# Fitting a nanobody to a RuvABC endonuclease subunit

The starting design is a 116-residue nanobody set against the endonuclease subunit of the Holliday junction resolvasome RuvABC from Bradyrhizobium. It rests mainly on CDR2, with help from CDR1, CDR3 and the framework.

Target sequence: MTNDHRSLLVLSIYLNTRGFAFVVFEGQLSPYDWGIRETRGPRKGKRCLPRISQVIDRYAPDVLVIQDTSEQGTRRAGWISKLNGSIAGLAKDRAIPVCAYSRDQVRRALECYGCPNKQGLAEVIAKHIPAFEQYVPPPRKPWMSEDRRMGLFDAAALALLFFQSADTSAR

Starting nanobody: EVQLVESGGGLVQPGRSLTLSCAASGFTLSDSLVGWYRQAPGKQRELVAAIFGSLIFYADSVKGRFTISRDNAKNSIYLQMNSLRPEDTALYYCAAQNPSAGLKYWGQGTQVTVSS

Computed backbone of the complex, before any changes:
């Protein structure tokens, strides 16, 4: 059944030190909308939360997909972990199921697509989702910080892992 | 026409078990996001458990006590509720999202009351 992916609206949100990126999928490889939202200055978590709430309310997704920062040994900034918990709370308040994936699970998604790094993943995603091609950043050099556009592909990877996970047992 | 019919509610003592059933007609549950929601008097509706493909979701308050399952041959979902507590008292609804349009269908609800 080629149309099964249109039955759900899936919002993925990826947090990083610059703010957040999001993708709204209407099925596997079918992005409905997306965005990159930078936040500057102090208290990024508190400043991001209203904007994330606005995204959730705008799209009213059937499933929210986020990072899992609760694993022992994670090295993510404390405010990212707190914000991630707050996002899960927003979903709970709206009766939206939440799926969370660890860094290791996302790394395995990279392996599933045959790419060893984030740049390779971005290029593969853009090949399968032509609308994202314009957002593929140039290859990162050792002295450069990560391009702001990379967060879009991190958010997409979370959603693709969700669809991959659901598909393997639907049969 | 689309219908969701819940059954299995009732009055039970704390610590006991109850199984809710939801049978669907007019659409296929196996390709939908389907779940159980509950609403206690004076509270907002909350997600209890949901299933989509192989993915299963539980509210934190019910993890380890409740189990959702789907029988694709009977086009039905179930909620096994073990170790029931008074705070589980609520009207329980089955809901499914239409695969083609994102429309959400609700059953009429079945009452679960946990009391001595």
């Amino acid at each position: 059944m080629t149309n099964d992916h249109r039955s759900l609206l899936v919002l993925s949100i990826y947090l990083n030190t610059r703010g957040f990126a999001f993708v709204v999928f209407e099925g596997q490889l079918s992005p409905y909308d997306w965005g990159i939202r930078e936040t500057r200055g102090p208290r990024k978590g508190k400043r991001c939360l209203p904007r994330i709430s606005q995204v959730i309310d705008r799209y009213a997704p059937d499933v929210l997909v986020i990072q899992d920062t609760s694993e022992q040994g994670t090295r993510r900034a404390g405010w990212i972990s707190k914000l991630n918990g707050s996002i899960a709370g927003l979903a709970k308040d709206r009766a939206i199921p939440v799926c969370a994936y660890s860094r290791d699970q996302v790394r395995r998604a990279l392996e599933c697509y045959g790419c060893p790094n984030k740049q390779g993943l971005a290029e593969v995603i853009a090949k399968h989702i032509p609308a994202f091609e314009q957002y593929v950043p140039p290859p990162r050099k050792p002295w450069m910080s990560e391009d702001r556009r990379m967060g879009l592909f991190d958010a997409a990877a979370l959603a693709l892992l969700f669809f991959q996970s659901a598909d393997t047992s639907a049969r | 026409e689309v219908q969701l019919v819940e059954s299995g509610g009732g009055l039970v003592q704390p610590g006991r078990s109850l199984t809710l059933s939801c049978a669907a007609s007019g659409f296929t549950l196996s390709d939908s996001l389907v779940g159980w929601y509950r609403q206690a008097p004076g509270k907002q509706r909350e997600l209890v458990a949901a299933i989509f493909g192989s993915l299963i979701f539980y509210a934190d308050s019910v993890k380890g006590r409740f189990t959702i399952s789907r029988d694709n041959a009977k086009n039905s979902i179930y909620l096994q509720m073990n170790s029931l507590r008074p705070e589980d008292t609520a009207l329980y609804y089955c809901a499914a999202q239409n695969p083609s349009a994102g429309l959400k269908y609700w059953g009429q609800g079945t009452q679960v009351t946990v009391s001595s």

Residues are numbered sequentially along each chain, not by an antibody scheme. In CDR2, F52 and L55 cover the target's helical F162 and A166, S54 hydrogen-bonds to the backbone of target S165, and F57 lies along target P97, V98 and C99. Framework residues Y37 and L47 meet target A95. L33 of CDR1 sits against target L8 and D62, and Q97 of CDR3 hydrogen-bonds to that same aspartate.

All structures and binding outcomes here are computed, not measured. Each mutant is built on and compared with the template, the best design up to that point.

## CDR3 and the CDR2 turn

Does N98H weaken the interaction with the target? Yes, it is predicted to. N98 in CDR3 has no lasting target contact, and the histidine mutant cannot be placed reliably, so contacts do not explain the loss.

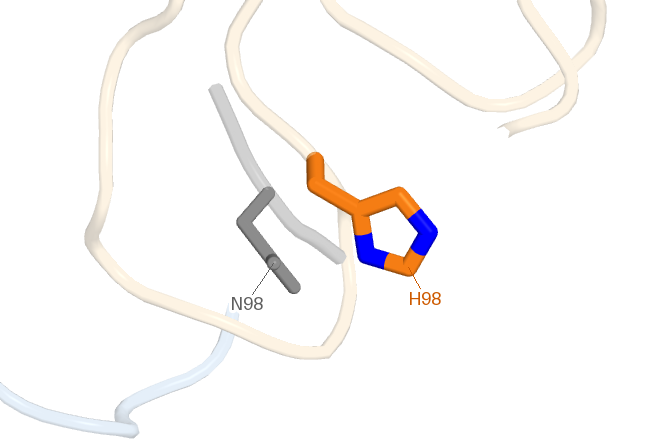
N98H, with the old side chain gray and the new one orange; target residues, blue in other close-ups, are too distant to be drawn. The close-ups each come from a single predicted structure, whose polar contacts are dashed; a bond that most other predictions lack is treated as absent in the text.

With S54A, is binding tightened or loosened? Tightened, according to the prediction. Serine's hydrogen bond to the backbone of target S165 gives way to a backbone-to-backbone bond with target A166. Losing the hydroxyl may let this CDR2 turn settle better against the helix. S54A enters the template.

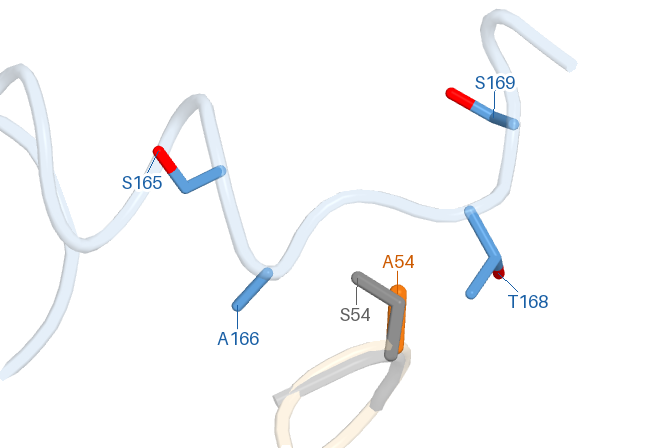
S54A beside target S165, A166, T168 and S169.

Is L55Y worth making? Probably not; binding is predicted to fall sharply. Leucine fits against target F162, S165 and A166, whereas the tyrosine mutant finds no convincing position on the target. A long ring with a polar tip may be too much for this spot.

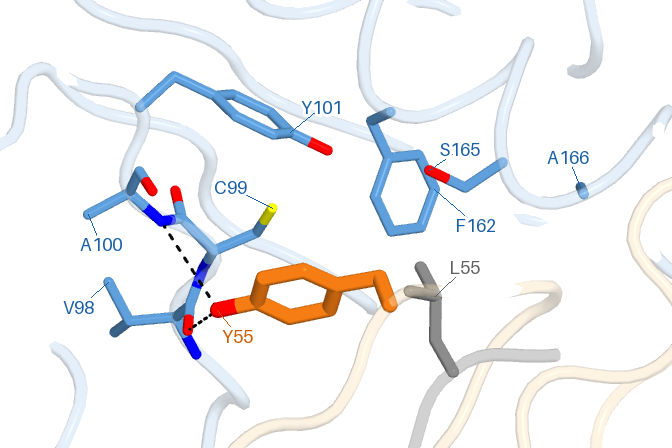
L55Y among target V98, C99, F162, S165 and A166.

## The outer stretch of CDR3

Does A101Y weaken the interaction? No, the modelled interaction is essentially unaffected. Alanine has no regular partner on the target, and tyrosine only grazes target D4, apparently burying too little surface to matter. The template keeps A101.

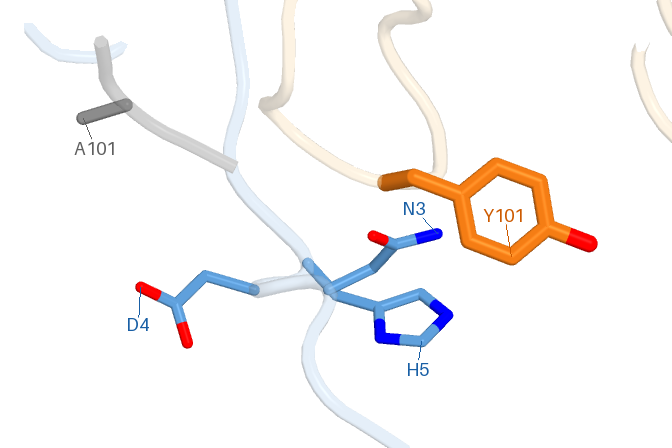
A101Y near target N3, D4 and H5, with the old binder laid onto the new pose.

Does Y105V tighten binding or loosen it? It tightens it, by the look of the prediction. Neither residue makes a steady contact with the target, so the interface offers no direct explanation. Y105V is carried forward.

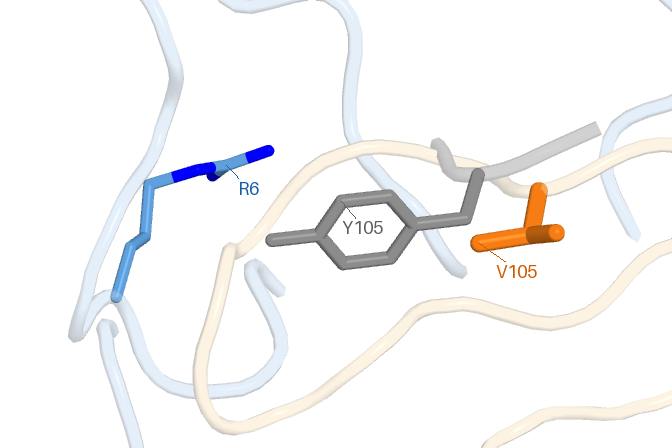
Y105V with target R6.

## CDR1 and CDR2 on the hydrophobic patch

Is A54T a worthwhile edit? Probably not; a large drop in binding is expected. Threonine keeps the backbone bond with target A166, adds a hydrogen bond to the backbone of S165 and touches T168. More contacts need not mean a better fit: threonine, like serine, carries a hydroxyl that may be costly to bury, and its branch may crowd the turn.

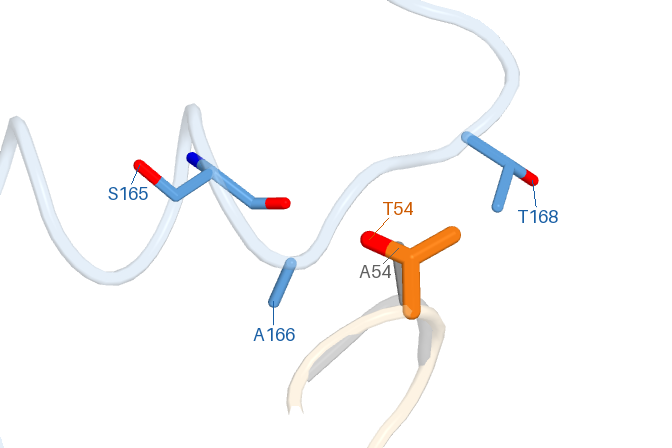
A54T beside target S165, A166 and T168.

Do L33W and A101L together weaken the interaction? Yes, greatly, in the prediction. In the template, L33 nestles against target L8, D62 and P97, while A101 just brushes target D4. The mutant has no dependable bound arrangement. Crowding by tryptophan is a plausible cause, but the two edits are not separated.

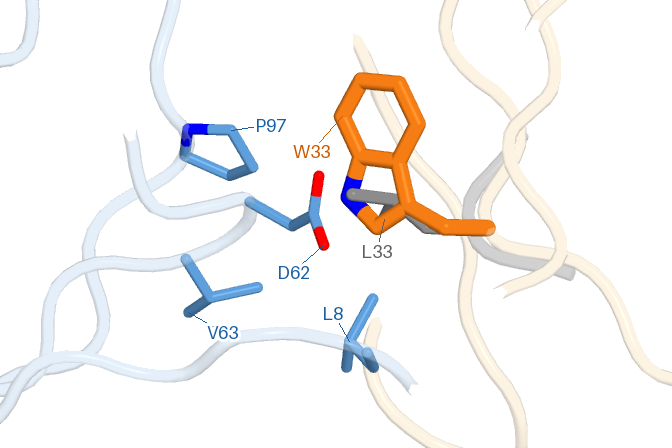
L33W among target L8, D62, V63 and P97, with the mutant laid onto the earlier design's pose.

With G53L, is binding tightened or loosened? Much loosened, as modelled. G53 lightly touches target A166 and T168, and with leucine the binder no longer docks convincingly. The turn may lack room for a side chain, or need a backbone shape that glycine adopts most easily.

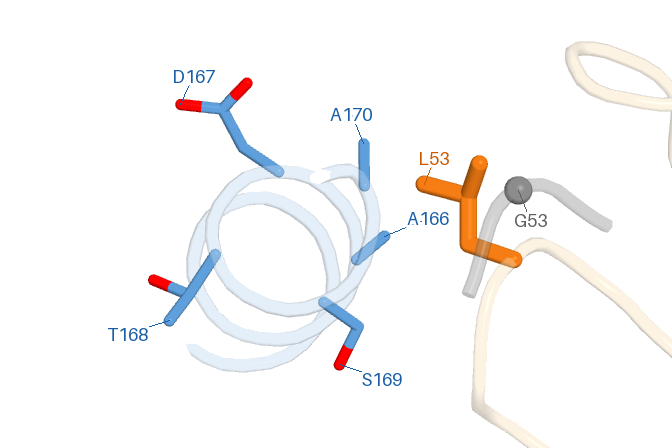
G53L beside target A166, D167, T168, S169 and A170.

## Around target D62 and F162

Are L55V and Q97R worth making together? Probably, yes; a gain in binding is predicted. Valine keeps leucine's contacts with target F162, S165 and A166. Q97, which in this template only skims target R6 and D62, becomes an arginine that forms a salt bridge with D62 and hydrogen-bonds to the backbone of target H5. Binder F57 also gains contact with target V63. The charge pairing is an attractive explanation, though neither edit is tested alone. Both join the template.

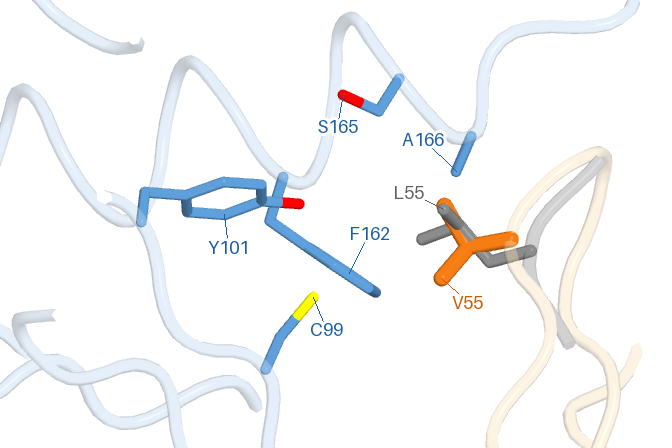
L55V among target C99, Y101, F162, S165 and A166.

Does R97P weaken the interaction? Yes, the predicted loss is large. The salt bridge to target D62 and the bond to the H5 backbone vanish, leaving a faint touch on target R6. This supports a role for arginine, although proline may also distort CDR3.

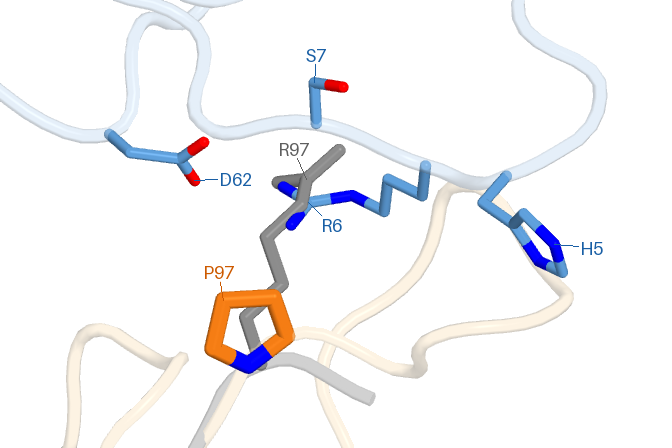
R97P near target H5, R6, S7 and D62.

Is binding tighter or looser with L33F? Far looser, by the prediction. Phenylalanine keeps target L8 but trades D62 for V63 and P97, while binder A54 picks up target S169. The rigid ring may shift the binder from a seat that leucine fits well.

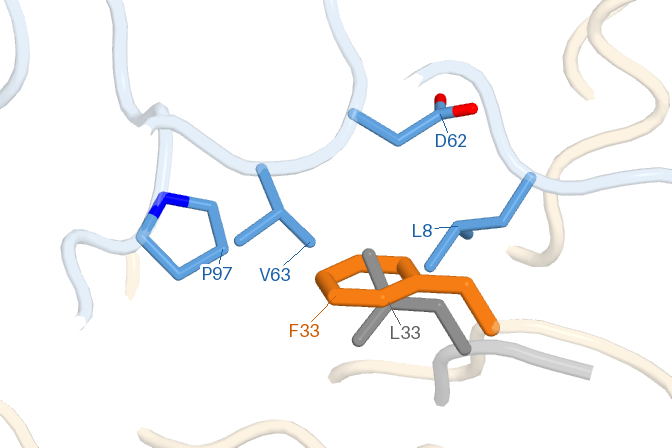
L33F among target L8, D62, V63 and P97.

Would V55Y pay off? Probably not; binding is predicted to fall. Tyrosine keeps target F162 but leaves S165 and A166 for P97, C99 and a hydrogen bond to the V98 backbone. Meanwhile, binder F57 loses target V63 and V98, and binder L33 loses target D62. The ring seems to make its contacts at its neighbours' expense.

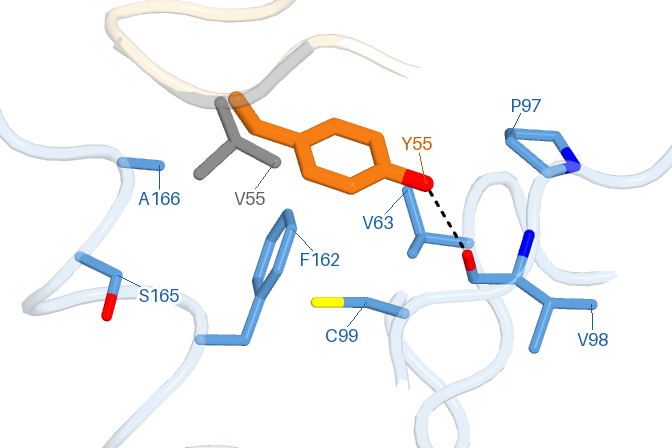
V55Y with target V63, P97, V98, C99, F162, S165 and A166.

Does V55I weaken the interaction? Yes, computed binding is weaker. Isoleucine meets the same target residues, F162, S165 and A166, so the contacts alone do not say why. Its extra carbon may fit less comfortably against the helix. V55 stays.

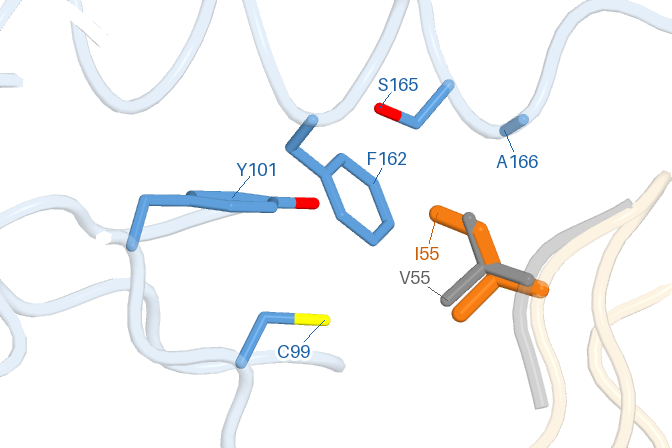
V55I among target C99, Y101, F162, S165 and A166.

## CDR3 and the target's N-terminal loop

With A54S and P99W, is binding tightened or loosened? Loosened, the prediction suggests. Position 54 loses its backbone bond with target A166 and makes only glancing contact there and at S165. P99 hardly reaches target R6, whereas tryptophan lies against target L8, G27 and F163. Binder R97 gains a salt bridge with target D4 but also comes near the like charge of R6. The loss cannot be assigned to either edit, and neither is kept.

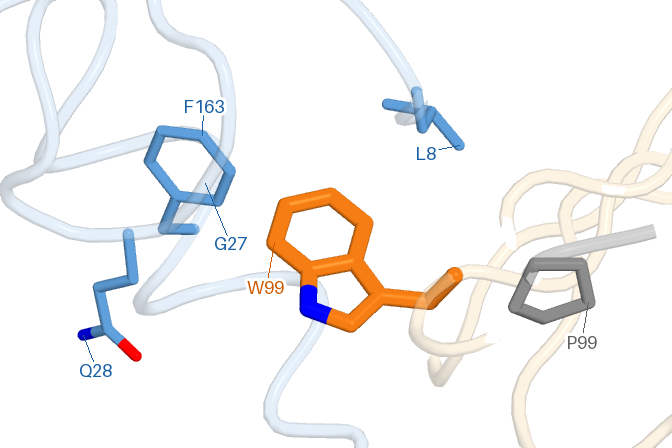
P99W near target L8, G27, Q28 and F163, with the old binder laid onto the new pose.

Is L103G worth a try? Probably, yes; stronger binding is expected. Leucine has no persistent target contact, while glycine lightly meets target H5 and R6, and binder R97 now rests against target S7. Removing the side chain may let CDR3 draw closer to this loop. The template takes on L103G.

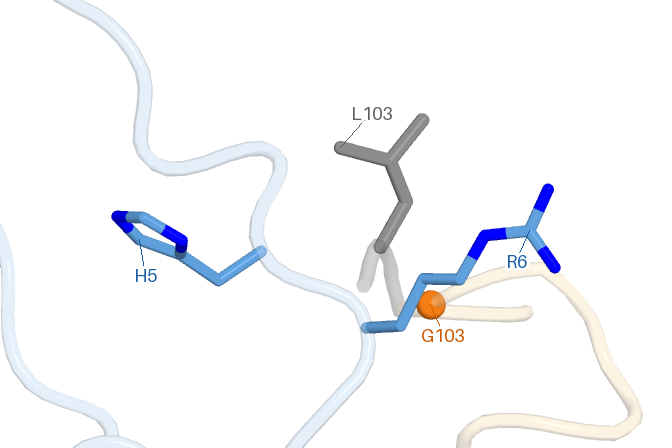
L103G near target H5 and R6, with the old binder laid onto the new pose.

Does P99V weaken the interaction? No, predicted binding is about the same. Proline now sits against target R6 and S7, while valine only brushes S7 and L8. Binder R97 loses its bond to the target H5 backbone and moves against the positively charged R6. The contacts leave it unclear why this costs so little. P99 remains.

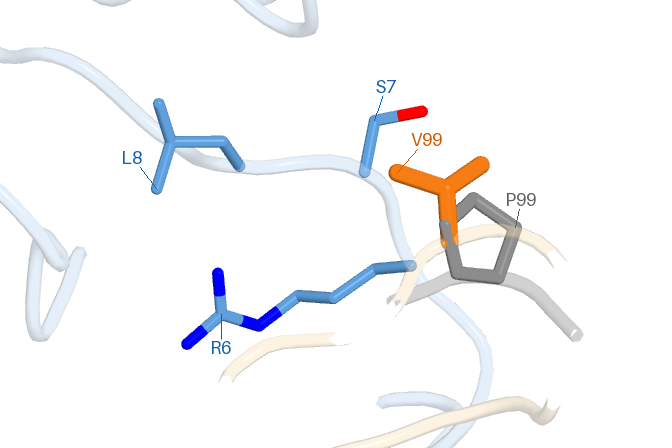
P99V beside target R6, S7 and L8.

## CDR2 against the target helix

Do A54S and V55I tighten binding or loosen it? They loosen it markedly, as computed. Serine keeps the backbone bond with target A166 and adds a bond to the S165 backbone, but loses alanine's snug contact with A166. Isoleucine has the same partners as valine. Farther off, binder R97 loses its hold on target H5 and S7. Serine and isoleucine each fare worse in single comparisons, so both may contribute.

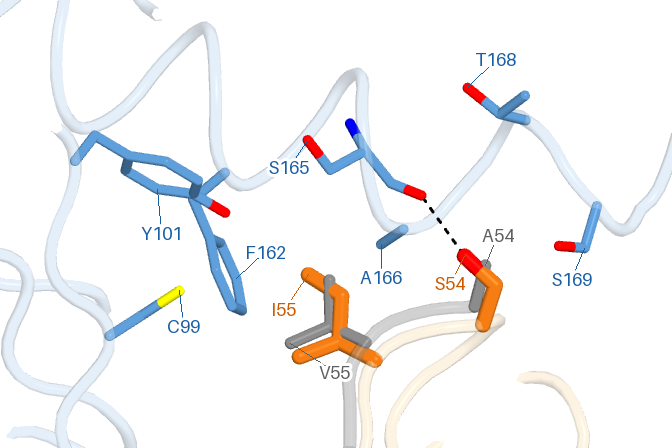
V55I and A54S with target C99, Y101, F162, S165, A166, T168 and S169.

Is G53D worth making? Probably not; predicted binding falls steeply. Aspartate presses on target A166, where glycine only skirts A166 and T168. Since both a hydrophobic and a charged replacement do badly, space or backbone shape seems a likelier constraint than polarity.

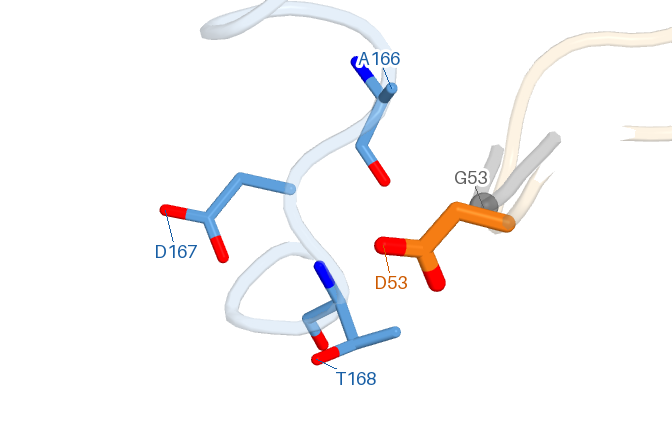
G53D beside target A166, D167 and T168.

## The whole interface

The best design carries S54A, L55V, Q97R, L103G and Y105V. It is predicted to bind far better than the starting nanobody, and its interface is modelled with confidence.

Final nanobody: EVQLVESGGGLVQPGRSLTLSCAASGFTLSDSLVGWYRQAPGKQRELVAAIFGAVIFYADSVKGRFTISRDNAKNSIYLQMNSLRPEDTALYYCAARNPSAGGKVWGQGTQVTVSS

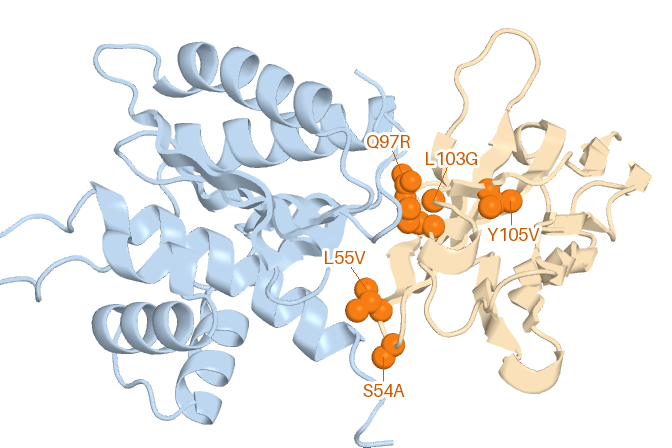
The final complex, with the target pale blue, the binder pale orange and the side chains that differ from the start as orange spheres.

The predictions favor a closely fitted hydrophobic surface with a positive charge beside it. Binder F52 covers target L8, F162 and A166, F57 lies on target P97 and V98, and Y37 and L47 meet target A95, though none of these four is varied. Against the target helix, the preferred CDR2 turn is compact: glycine at 53, alanine at 54 with its backbone bonded to target A166, and valine at 55.

Near target L8 and D62, the favored binder residues are leucine at 33 and arginine at 97, which pairs with the aspartate and reaches the target H5 backbone. Smaller residues at binder positions 103 and 105 help despite little direct contact, while valine at 99 and tyrosine at 101 are tolerated without benefit.

The predictions argue against aromatic rings at binder positions 33 and 55, isoleucine at 55, hydroxyl side chains at 54, proline at 97, histidine at 98 and replacing G53. On this target, keeping the CDR2 turn small appears to count for more than adding contacts to it.